# Single mutations in a nanobody designed against a Dabb family protein

The site on this target, a Dabb family protein from a Bacteroidales bacterium, posed a problem of mixed chemistry. Acidic and basic side chains lay close together along one helix, beside leucines on an adjoining loop and another helix. A binder had to cover nonpolar surface without burying charged groups that had no partner. All structures were computed, and every change in binding came from a model's assessment of the predicted interface, not from a measurement.

Target sequence: MVRYCVMWKFKPSDGKTSKELAEDVKEKYESLLGLVPGLKSIEVGVNRNEGKTSYDAVMLADFDNWEALAAYKADTLRGNVIQYVKTIAEVRAKVEYER

Starting nanobody (VHH): QVQLQESGGGLVQAGGSLRLSCAASGRINDARIIGWFRKAPGKEREFVAAIFGRLKDIYYADSVKGRFAFSRDNAKNTVYLQMNSLKPEDTAVYYCVAKKKRTRRRGRGGYRKYWGQGTQVTVSS

Predicted complex (target, then binder):
């Protein structure tokens, strides 16, 4: 099984705080479950902590294998979500690993 | 429980227009995502258009952008897909989908996915 983890820090924009944007991102990513290929499970956590080293949100997603992750990365609906997130993300970090 | 029923499909010549409707048996204005997917013979089901309901963002597949328009009428619990400048490659069965938050009466919290039965769109050259 493969786990794909992404963390973001959002800059406030369009009249929304970083945490409000994190909630919007949570809703978009979690809505993909059952609509895009390869995605076995997904959770986006919004960080309730604030601090110098704190990110605003983390996505945790599981896939059966590396081909499933590749299919997810290639999906068009997911691609639209990524394009949106690129407009509001200040920092992005990711980790992908076998579990 | 929500049931989705598509209508408005049919046969049309290339360059023509069709308007698809998806009527819901219950309220869908609180759905997290409502959208249209299509399945052509010999192809995988593909995304066409969707709205993230609370966020009101509408997304389109690149192949339909500028030709198709998604809209909804919350009073009628209905969503629409206006399809203009139709091409033979738009020929497919079009499916409506919605994801809603489950109520506690139906078990644990989460989302439930509802698909319609589909409506055939055929575009002749």
């Amino acid at each position: 099984m493969v786990r794909y983890c992404v963390m973001w820090k959002f800059k406030p924009s369009d009249g929304k705080t970083s945490k409000e944007l994190a909630e919007d991102v949570k809703e978009k990513y979690e809505s993909l479950l059952g609509l895009v290929p390869g995605l076995k499970s997904i959770e986006v956590g919004v960080n309730r902590n604030e601090g110098k080293t704190s990110y605003d949100a983390v996505m945790l997603a599981d896939f059966d294998n590396w081909e499933a992750l590749a299919a997810y990365k290639a999906d068009t609906l997911r691609g639209n979500v990524i394009q949106y997130v690129k407009t509001i993300a200040e920092v992005r970090a990711k980790v992908e690993y076998e579990r | 429980q929500v049931q989705l029923q598509e209508s408005g499909g049919g046969l049309v010549q290339a360059g023509g227009s069709l308007r698809l409707s998806c009527a819901a048996s219950g309220r869908i204005n609180d759905a997290r995502i409502i959208g249209w997917f299509r399945k052509a013979p010999g192809k995988e089901r593909e995304f066409v258009a969707a709205i993230f309901g609370r966020l009101k963002d509408i997304y389109y597949a690149d192949s339909v952008k500028g030709r198709f328009a998604f809209s909804r009428d919350n009073a009628k619990n209905t969503v629409y897909l206006q399809m203009n400048s139709l091409k033979p490659e738009d020929t497919a069965v079009y499916y409506c989908v919605a994801k809603k938050k489950r109520t506690r009466r139906r078990g644990r919290g989460g989302y439930r996915k509802y698909w319609g039965q589909g409506t055939q769109v055929t575009v002749s050259s």

Residues were numbered sequentially along each chain, not by an antibody scheme. In the starting model, the binder's CDR1 and CDR2 loops met the target helix running through Asp24, Glu27, Lys28 and Ser31. CDR3 and framework Trp115 covered the target loop around Leu35, while framework Phe47 rested on target Thr76 and Leu77. Each design added one mutation to the best design so far.

Design 1. The mutation Ile33 to Val shortened a CDR1 side chain that had packed against target Ser31 and Leu35. It was predicted to be neutral and was not kept. Valine still reached Leu35 but no longer touched Ser31, and binder Tyr111 gained a contact with target Glu30. The remaining nonpolar contact was apparently sufficient in this setting.

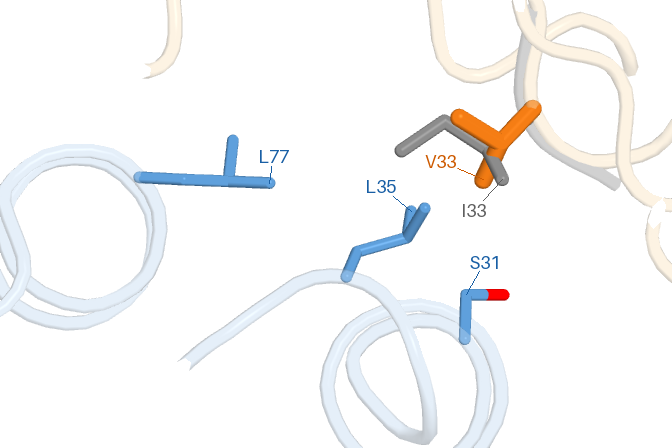
Ile33 to Val beside target Ser31, Leu35 and Leu77, with the old side chain in gray, the new one in orange and target residues in blue. Only one of the repeated predictions is pictured each time, with dashes for its possible hydrogen bonds; the text counts only contacts that most of the models share.

Design 2. In CDR2, Arg54 to Ser replaced a residue that had formed salt bridges with target Asp24 and Glu27 and also lay against Glu27. Predicted affinity decreased, so arginine stayed. Serine made no stable contact with the target, although binder Phe52 picked up target Leu77. A short, uncharged side chain probably could neither reach the acidic patch nor complement its charge.

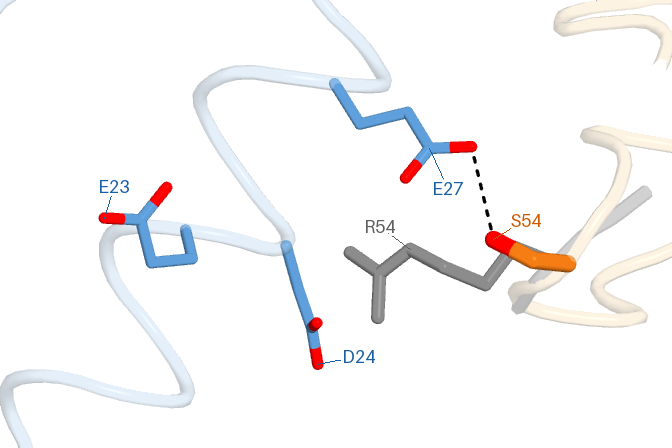
Arg54 to Ser, shown with target Glu23, Asp24 and Glu27.

Design 3. Phe52 to Tyr added a hydroxyl to a CDR2 ring that had rested on target Lys28, Ser31 and Val81, between the helices. The design underperformed the starting nanobody in silico by a wide margin and was dropped. Tyrosine still packed on Lys28 and hydrogen-bonded to its backbone, but lost Ser31 and Val81. The new bond evidently did not compensate for placing a larger, more polar group in this partly nonpolar space.

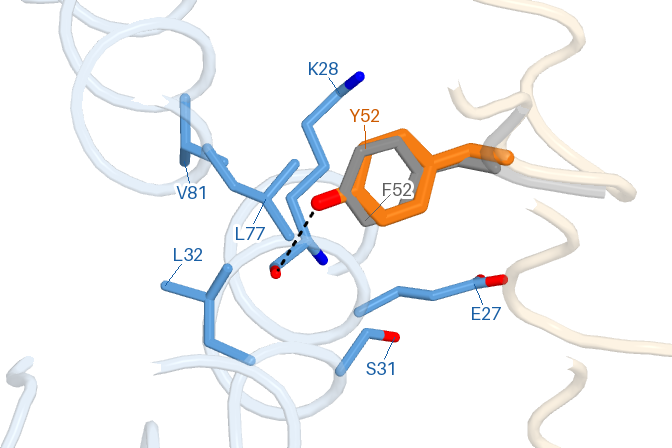
Phe52 to Tyr among target Glu27, Lys28, Ser31, Leu32, Leu77 and Val81.

Design 4. Phe52 to Gln exchanged the same ring, with its contacts to target Lys28, Ser31 and Val81, for a flexible amide. Predicted affinity fell sharply, and the mutation was discarded. The model could not place this binder with confidence, so no new contacts could be assigned. Taken with the tyrosine result, this suggested that the position tolerated polar groups poorly.

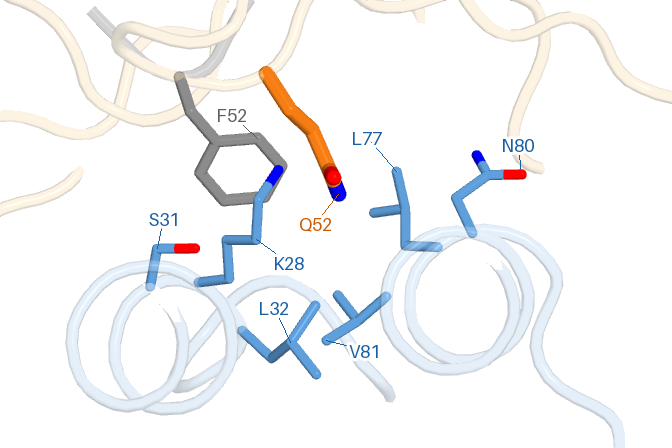
Phe52 to Gln, with target Lys28, Ser31, Leu32, Leu77, Asn80 and Val81.

Design 5. Arg32 to Asn changed a CDR1 residue that had lain against target Glu27 and formed a salt bridge with it. This design was predicted to bind more tightly and became the best design so far. Asparagine kept the packing and hydrogen-bonded to Glu27, while binder Tyr111 settled on target Glu30. Because binder Arg54 already paired with Glu27, another positive charge may have been unnecessary, and a compact polar group may have fitted more easily.

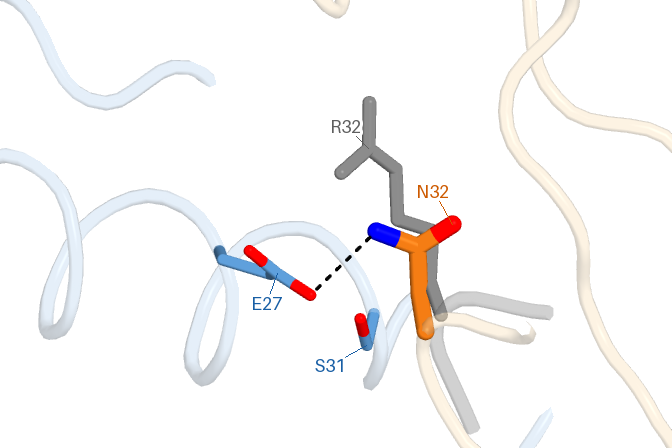
Arg32 to Asn next to target Glu27 and Ser31.

Design 6. Thr103 to Tyr placed an aromatic ring at a CDR3 position that had made no lasting contact with the target. The mutation was predicted to be neutral relative to design 5 and was not adopted. Tyrosine did not engage the target either, so the added bulk presumably remained outside the interface.

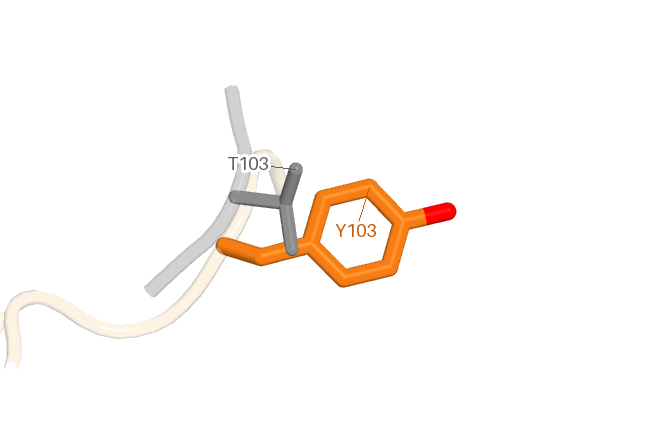
Thr103 to Tyr, with no target residue near enough to be drawn.

Design 7. Also in CDR3, Tyr111 to Asn removed a ring that had packed on target Glu30. The design was predicted to bind more weakly, leaving design 5 in place. Asparagine only grazed target Leu33. Binder Asn32 lost its hydrogen bond to Glu27, and binder Phe37 and Val97 both lost contact with target Leu35. The cost may therefore have come from loosening the wider interface, rather than from losing the ring itself.

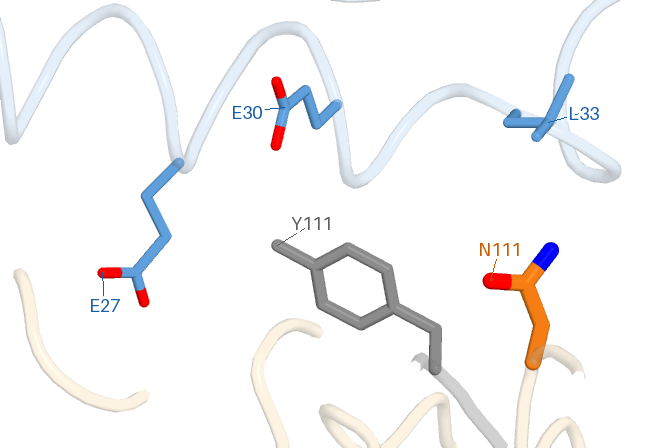
Tyr111 to Asn, shown with target Glu27, Glu30 and Leu33.

Design 8. Ile33 to Glu introduced a negative charge where the binder's isoleucine had touched target Ser31 and Leu35. It was predicted to be strongly deleterious and was rejected. No reliable binding arrangement emerged from the model. A carboxylate beside a leucine would give up hydration without gaining a counter-charge, which could explain why glutamate fared so much worse than valine had.

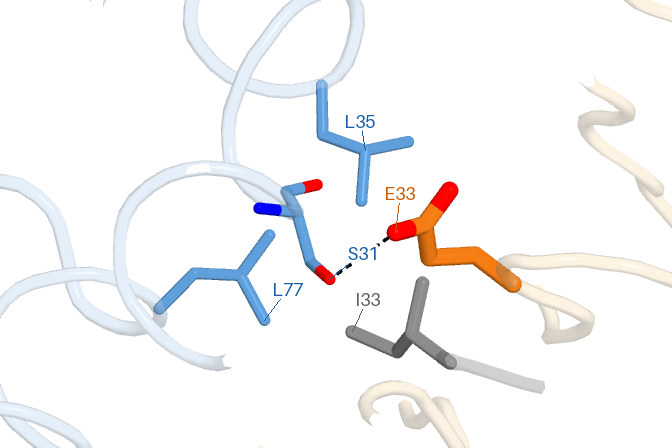
Ile33 to Glu near target Ser31, Leu35 and Leu77.

Design 9. Phe52 to Leu put a smaller aliphatic side chain in place of the ring, which in design 5 had contacted target Lys28 and Val81. The variant outperformed design 5 in silico and was carried forward, together with Asn32. Leucine packed only on Lys28. Binder Arg54 traded its salt bridge with target Asp24 for a bridge and packing with Glu23, and binder Leu55 left Lys28. Binder Asn32 lost its hydrogen bond to Glu27 but came to rest on Ser31. Unlike tyrosine and glutamine, leucine kept the position nonpolar, and its smaller size may have let the neighboring loops seat differently.

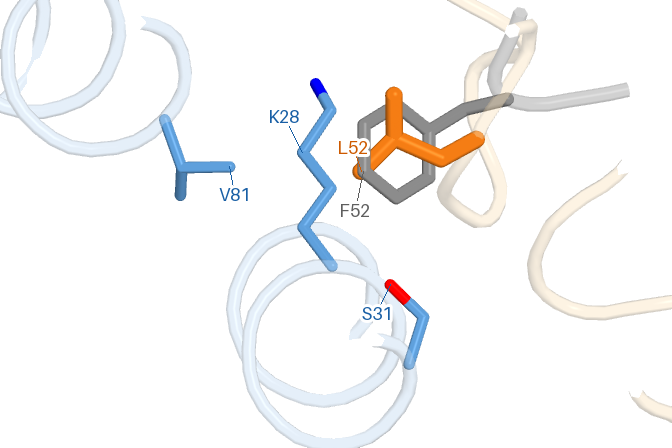
Phe52 to Leu, with target Lys28, Ser31 and Val81.

Design 10. Ile33 to Val was tested in the background of design 9, where the isoleucine still lay against target Ser31 and Leu35. Predicted affinity decreased, and isoleucine was retained. Valine touched both of the same residues, while binder Asn32 moved off Ser31 and regained its hydrogen bond to Glu27. These contacts did not clearly account for the decrease. The comparison with design 1 showed that the effect of a mutation could depend on the rest of the binder.

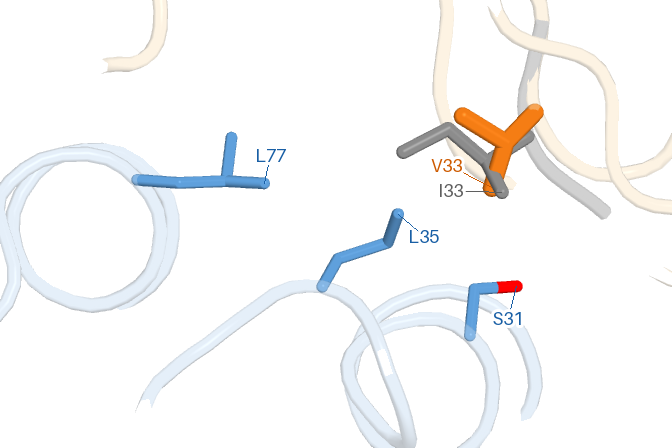
Ile33 to Val in the design 9 background, beside target Ser31, Leu35 and Leu77.

Design 11. Gly109 to Leu added a side chain at a CDR3 position with no persistent target contact. The design underperformed design 9 in silico and was set aside. Leucine also made no steady contact, so the interface offered no explanation. Glycine may have permitted a loop conformation that was less accessible to leucine.

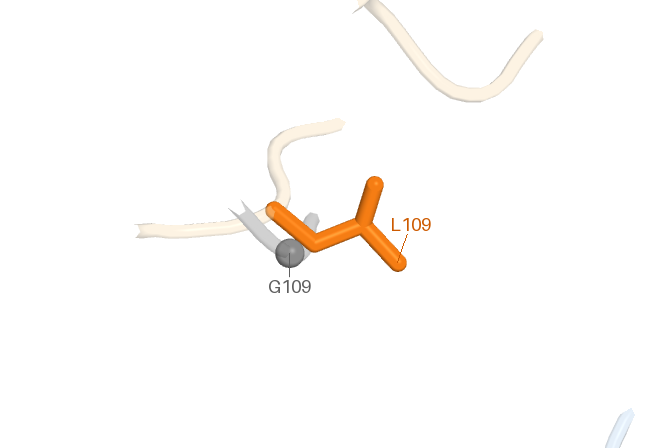
Gly109 to Leu, with no target residue within drawing range.

Design 12. Leu55 to Ile altered the branching of a CDR2 residue that had packed on target Lys16 and Asp24 and hydrogen-bonded to Asp24 through its own backbone. The mutation was predicted to be deleterious and was not kept. Isoleucine preserved those interactions, but binder Tyr59 lost its hydrogen bond to target Lys28. Branching closer to the backbone may have slightly displaced the rest of CDR2.

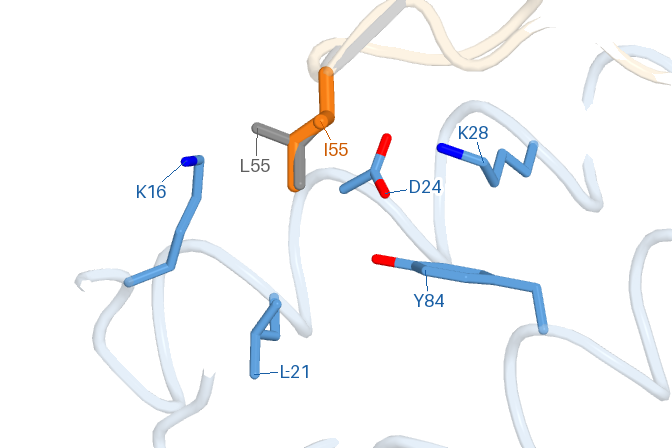
Leu55 to Ile among target Lys16, Leu21, Asp24, Lys28 and Tyr84.

Design 13. Leu55 to Glu placed a carboxylate at the same position, where leucine had contacted target Lys16 and Asp24. This design was predicted to bind much more weakly, so design 9 remained the best design so far. Glutamate packed on Lys16 and formed a salt bridge with it, but lost both the packing and the backbone hydrogen bond to Asp24. Binder Arg54 lost its bridge to Glu23, and binder Asn32 exchanged packing on Ser31 for hydrogen bonds to Glu27 and Ser31. Repulsion from the acidic helix probably outweighed the new ion pair.

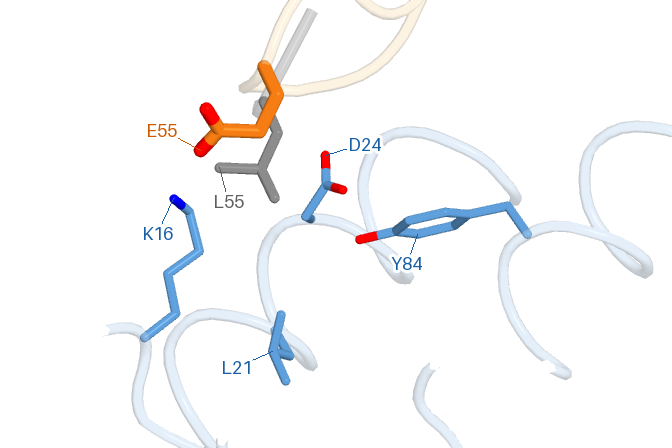
Leu55 to Glu, shown with target Lys16, Leu21, Asp24 and Tyr84.

Design 14. Gly53 to Arg introduced a long, basic side chain where CDR2 had only brushed target Asp24, Glu27 and Lys28. Predicted affinity decreased greatly, and glycine stayed. The binder shifted on the target, and the arginine found no stable partner. Binder Arg54 regained its bridge to Asp24 and Leu55 packed on Glu27 and Lys28, but packing was lost between Asn32 and target Ser31, Ile33 and target Leu35, and Arg54 and target Glu23. The loop probably passed too close to the helix to admit a large side chain, whatever its charge.

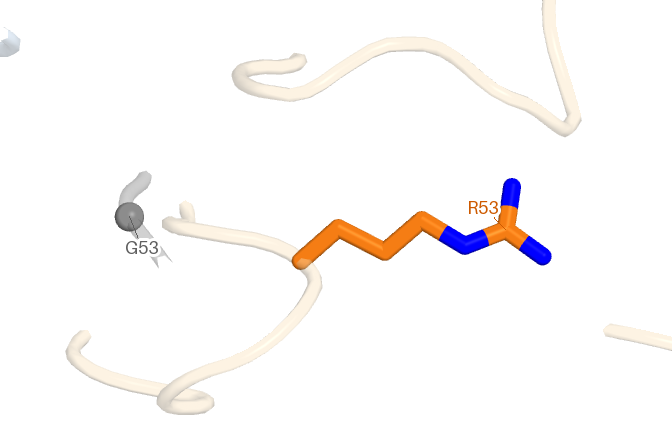
Gly53 to Arg, with the old binder superimposed on the new pose and no target residue close enough to be drawn.

Design 15. Asp57 to Gln neutralized a CDR2 residue that had packed on target Lys28 and formed a salt bridge with it, while sitting near the like charge of target Asp24. The mutation was predicted to be neutral and was not carried forward. Glutamine hydrogen-bonded to Lys28 and packed on target Tyr84. Binder Tyr111 gained packing and a hydrogen bond with Glu30, and binder Asn32 swapped its Ser31 contact for a hydrogen bond to Glu27. Relief of repulsion and the new contacts may have roughly balanced the lost salt bridge.

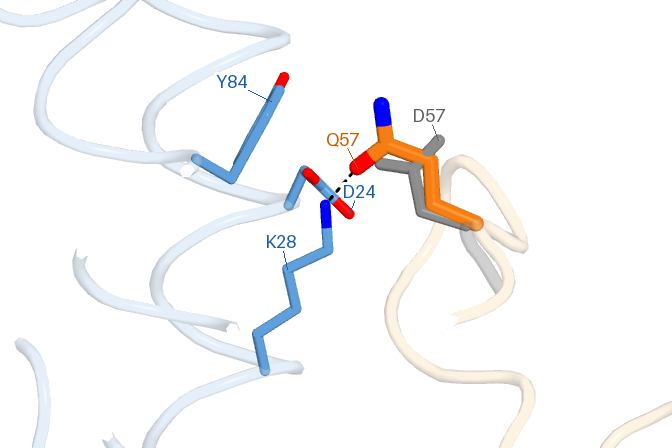
Asp57 to Gln, with target Asp24, Lys28 and Tyr84.

Design 16. Tyr111 to Gly removed a CDR3 side chain that in design 9 had made only glancing contact with target Glu27 and Glu30. The design outperformed design 9 in silico, and the mutation was kept. Glycine had no steady target contact, but the binder moved. In CDR3, Val97 packed on target Leu35, Lys99 hydrogen-bonded to target Ser31, and Lys113 bonded to the backbone of Ser31. In CDR1, Asn32 left Ser31, and Ile33 left both Ser31 and Leu35. Glycine's flexibility may have allowed CDR3 to settle in a way that asparagine had not, although the two were tested in different backgrounds.

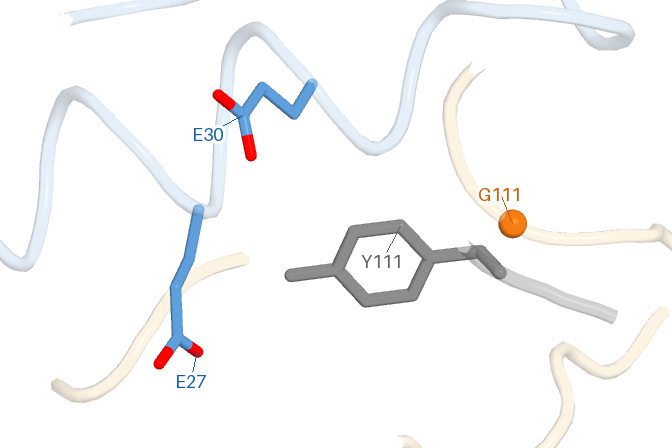
Tyr111 to Gly, shown with target Glu27 and Glu30.

Design 16 was the best overall, combining Arg32 to Asn, Phe52 to Leu and Tyr111 to Gly. It was predicted to bind far more tightly than the starting nanobody, and its interface was modelled with confidence.

Final sequence: QVQLQESGGGLVQAGGSLRLSCAASGRINDANIIGWFRKAPGKEREFVAAILGRLKDIYYADSVKGRFAFSRDNAKNTVYLQMNSLKPEDTAVYYCVAKKKRTRRRGRGGGRKYWGQGTQVTVSS

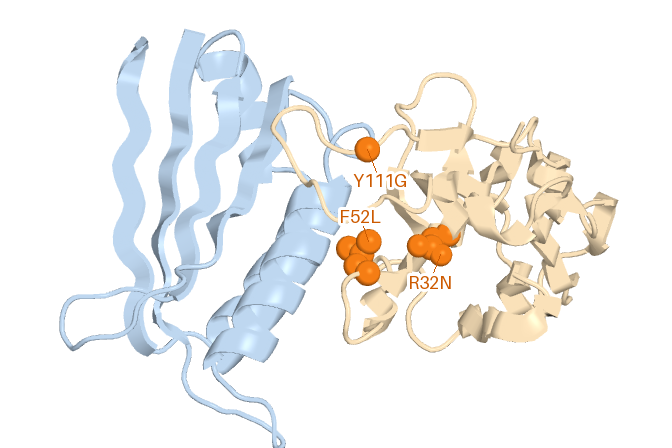
The whole final complex, with the target in pale blue, the binder in pale orange and the side chains that differ from the start as orange spheres.

The predictions favored a binder that held both the charged helix and the nonpolar patch beside it. In the final model, target Leu35 was surrounded by binder Ile34, Phe37, Val97 and Trp115, while Lys99 and Lys113 supplied hydrogen bonds around target Ser31 and Leu33. Binder Phe47 and Tyr59 covered the other helix, from Thr76 to Tyr84. These positions were not mutated, so their roles rested on modelled contacts alone.

Along the charged helix, the predictions favored a compact nonpolar residue at binder position 52 against target Lys28, glycine at 53, arginine at 54 over Glu23, Asp24 and Glu27, and leucine at 55 against Lys16 and Asp24. Position 57 accepted either aspartate or glutamine as a partner for Lys28. Asparagine at 32, isoleucine at 33 and glycine at 109 and 111 were preferred, although none held a steady target contact in the final model. The predictions argued against polar groups at 52, acidic residues at 33 or 55, and bulk at 53. A new hydrogen bond or salt bridge did not improve predicted binding when it came at the expense of the surrounding fit.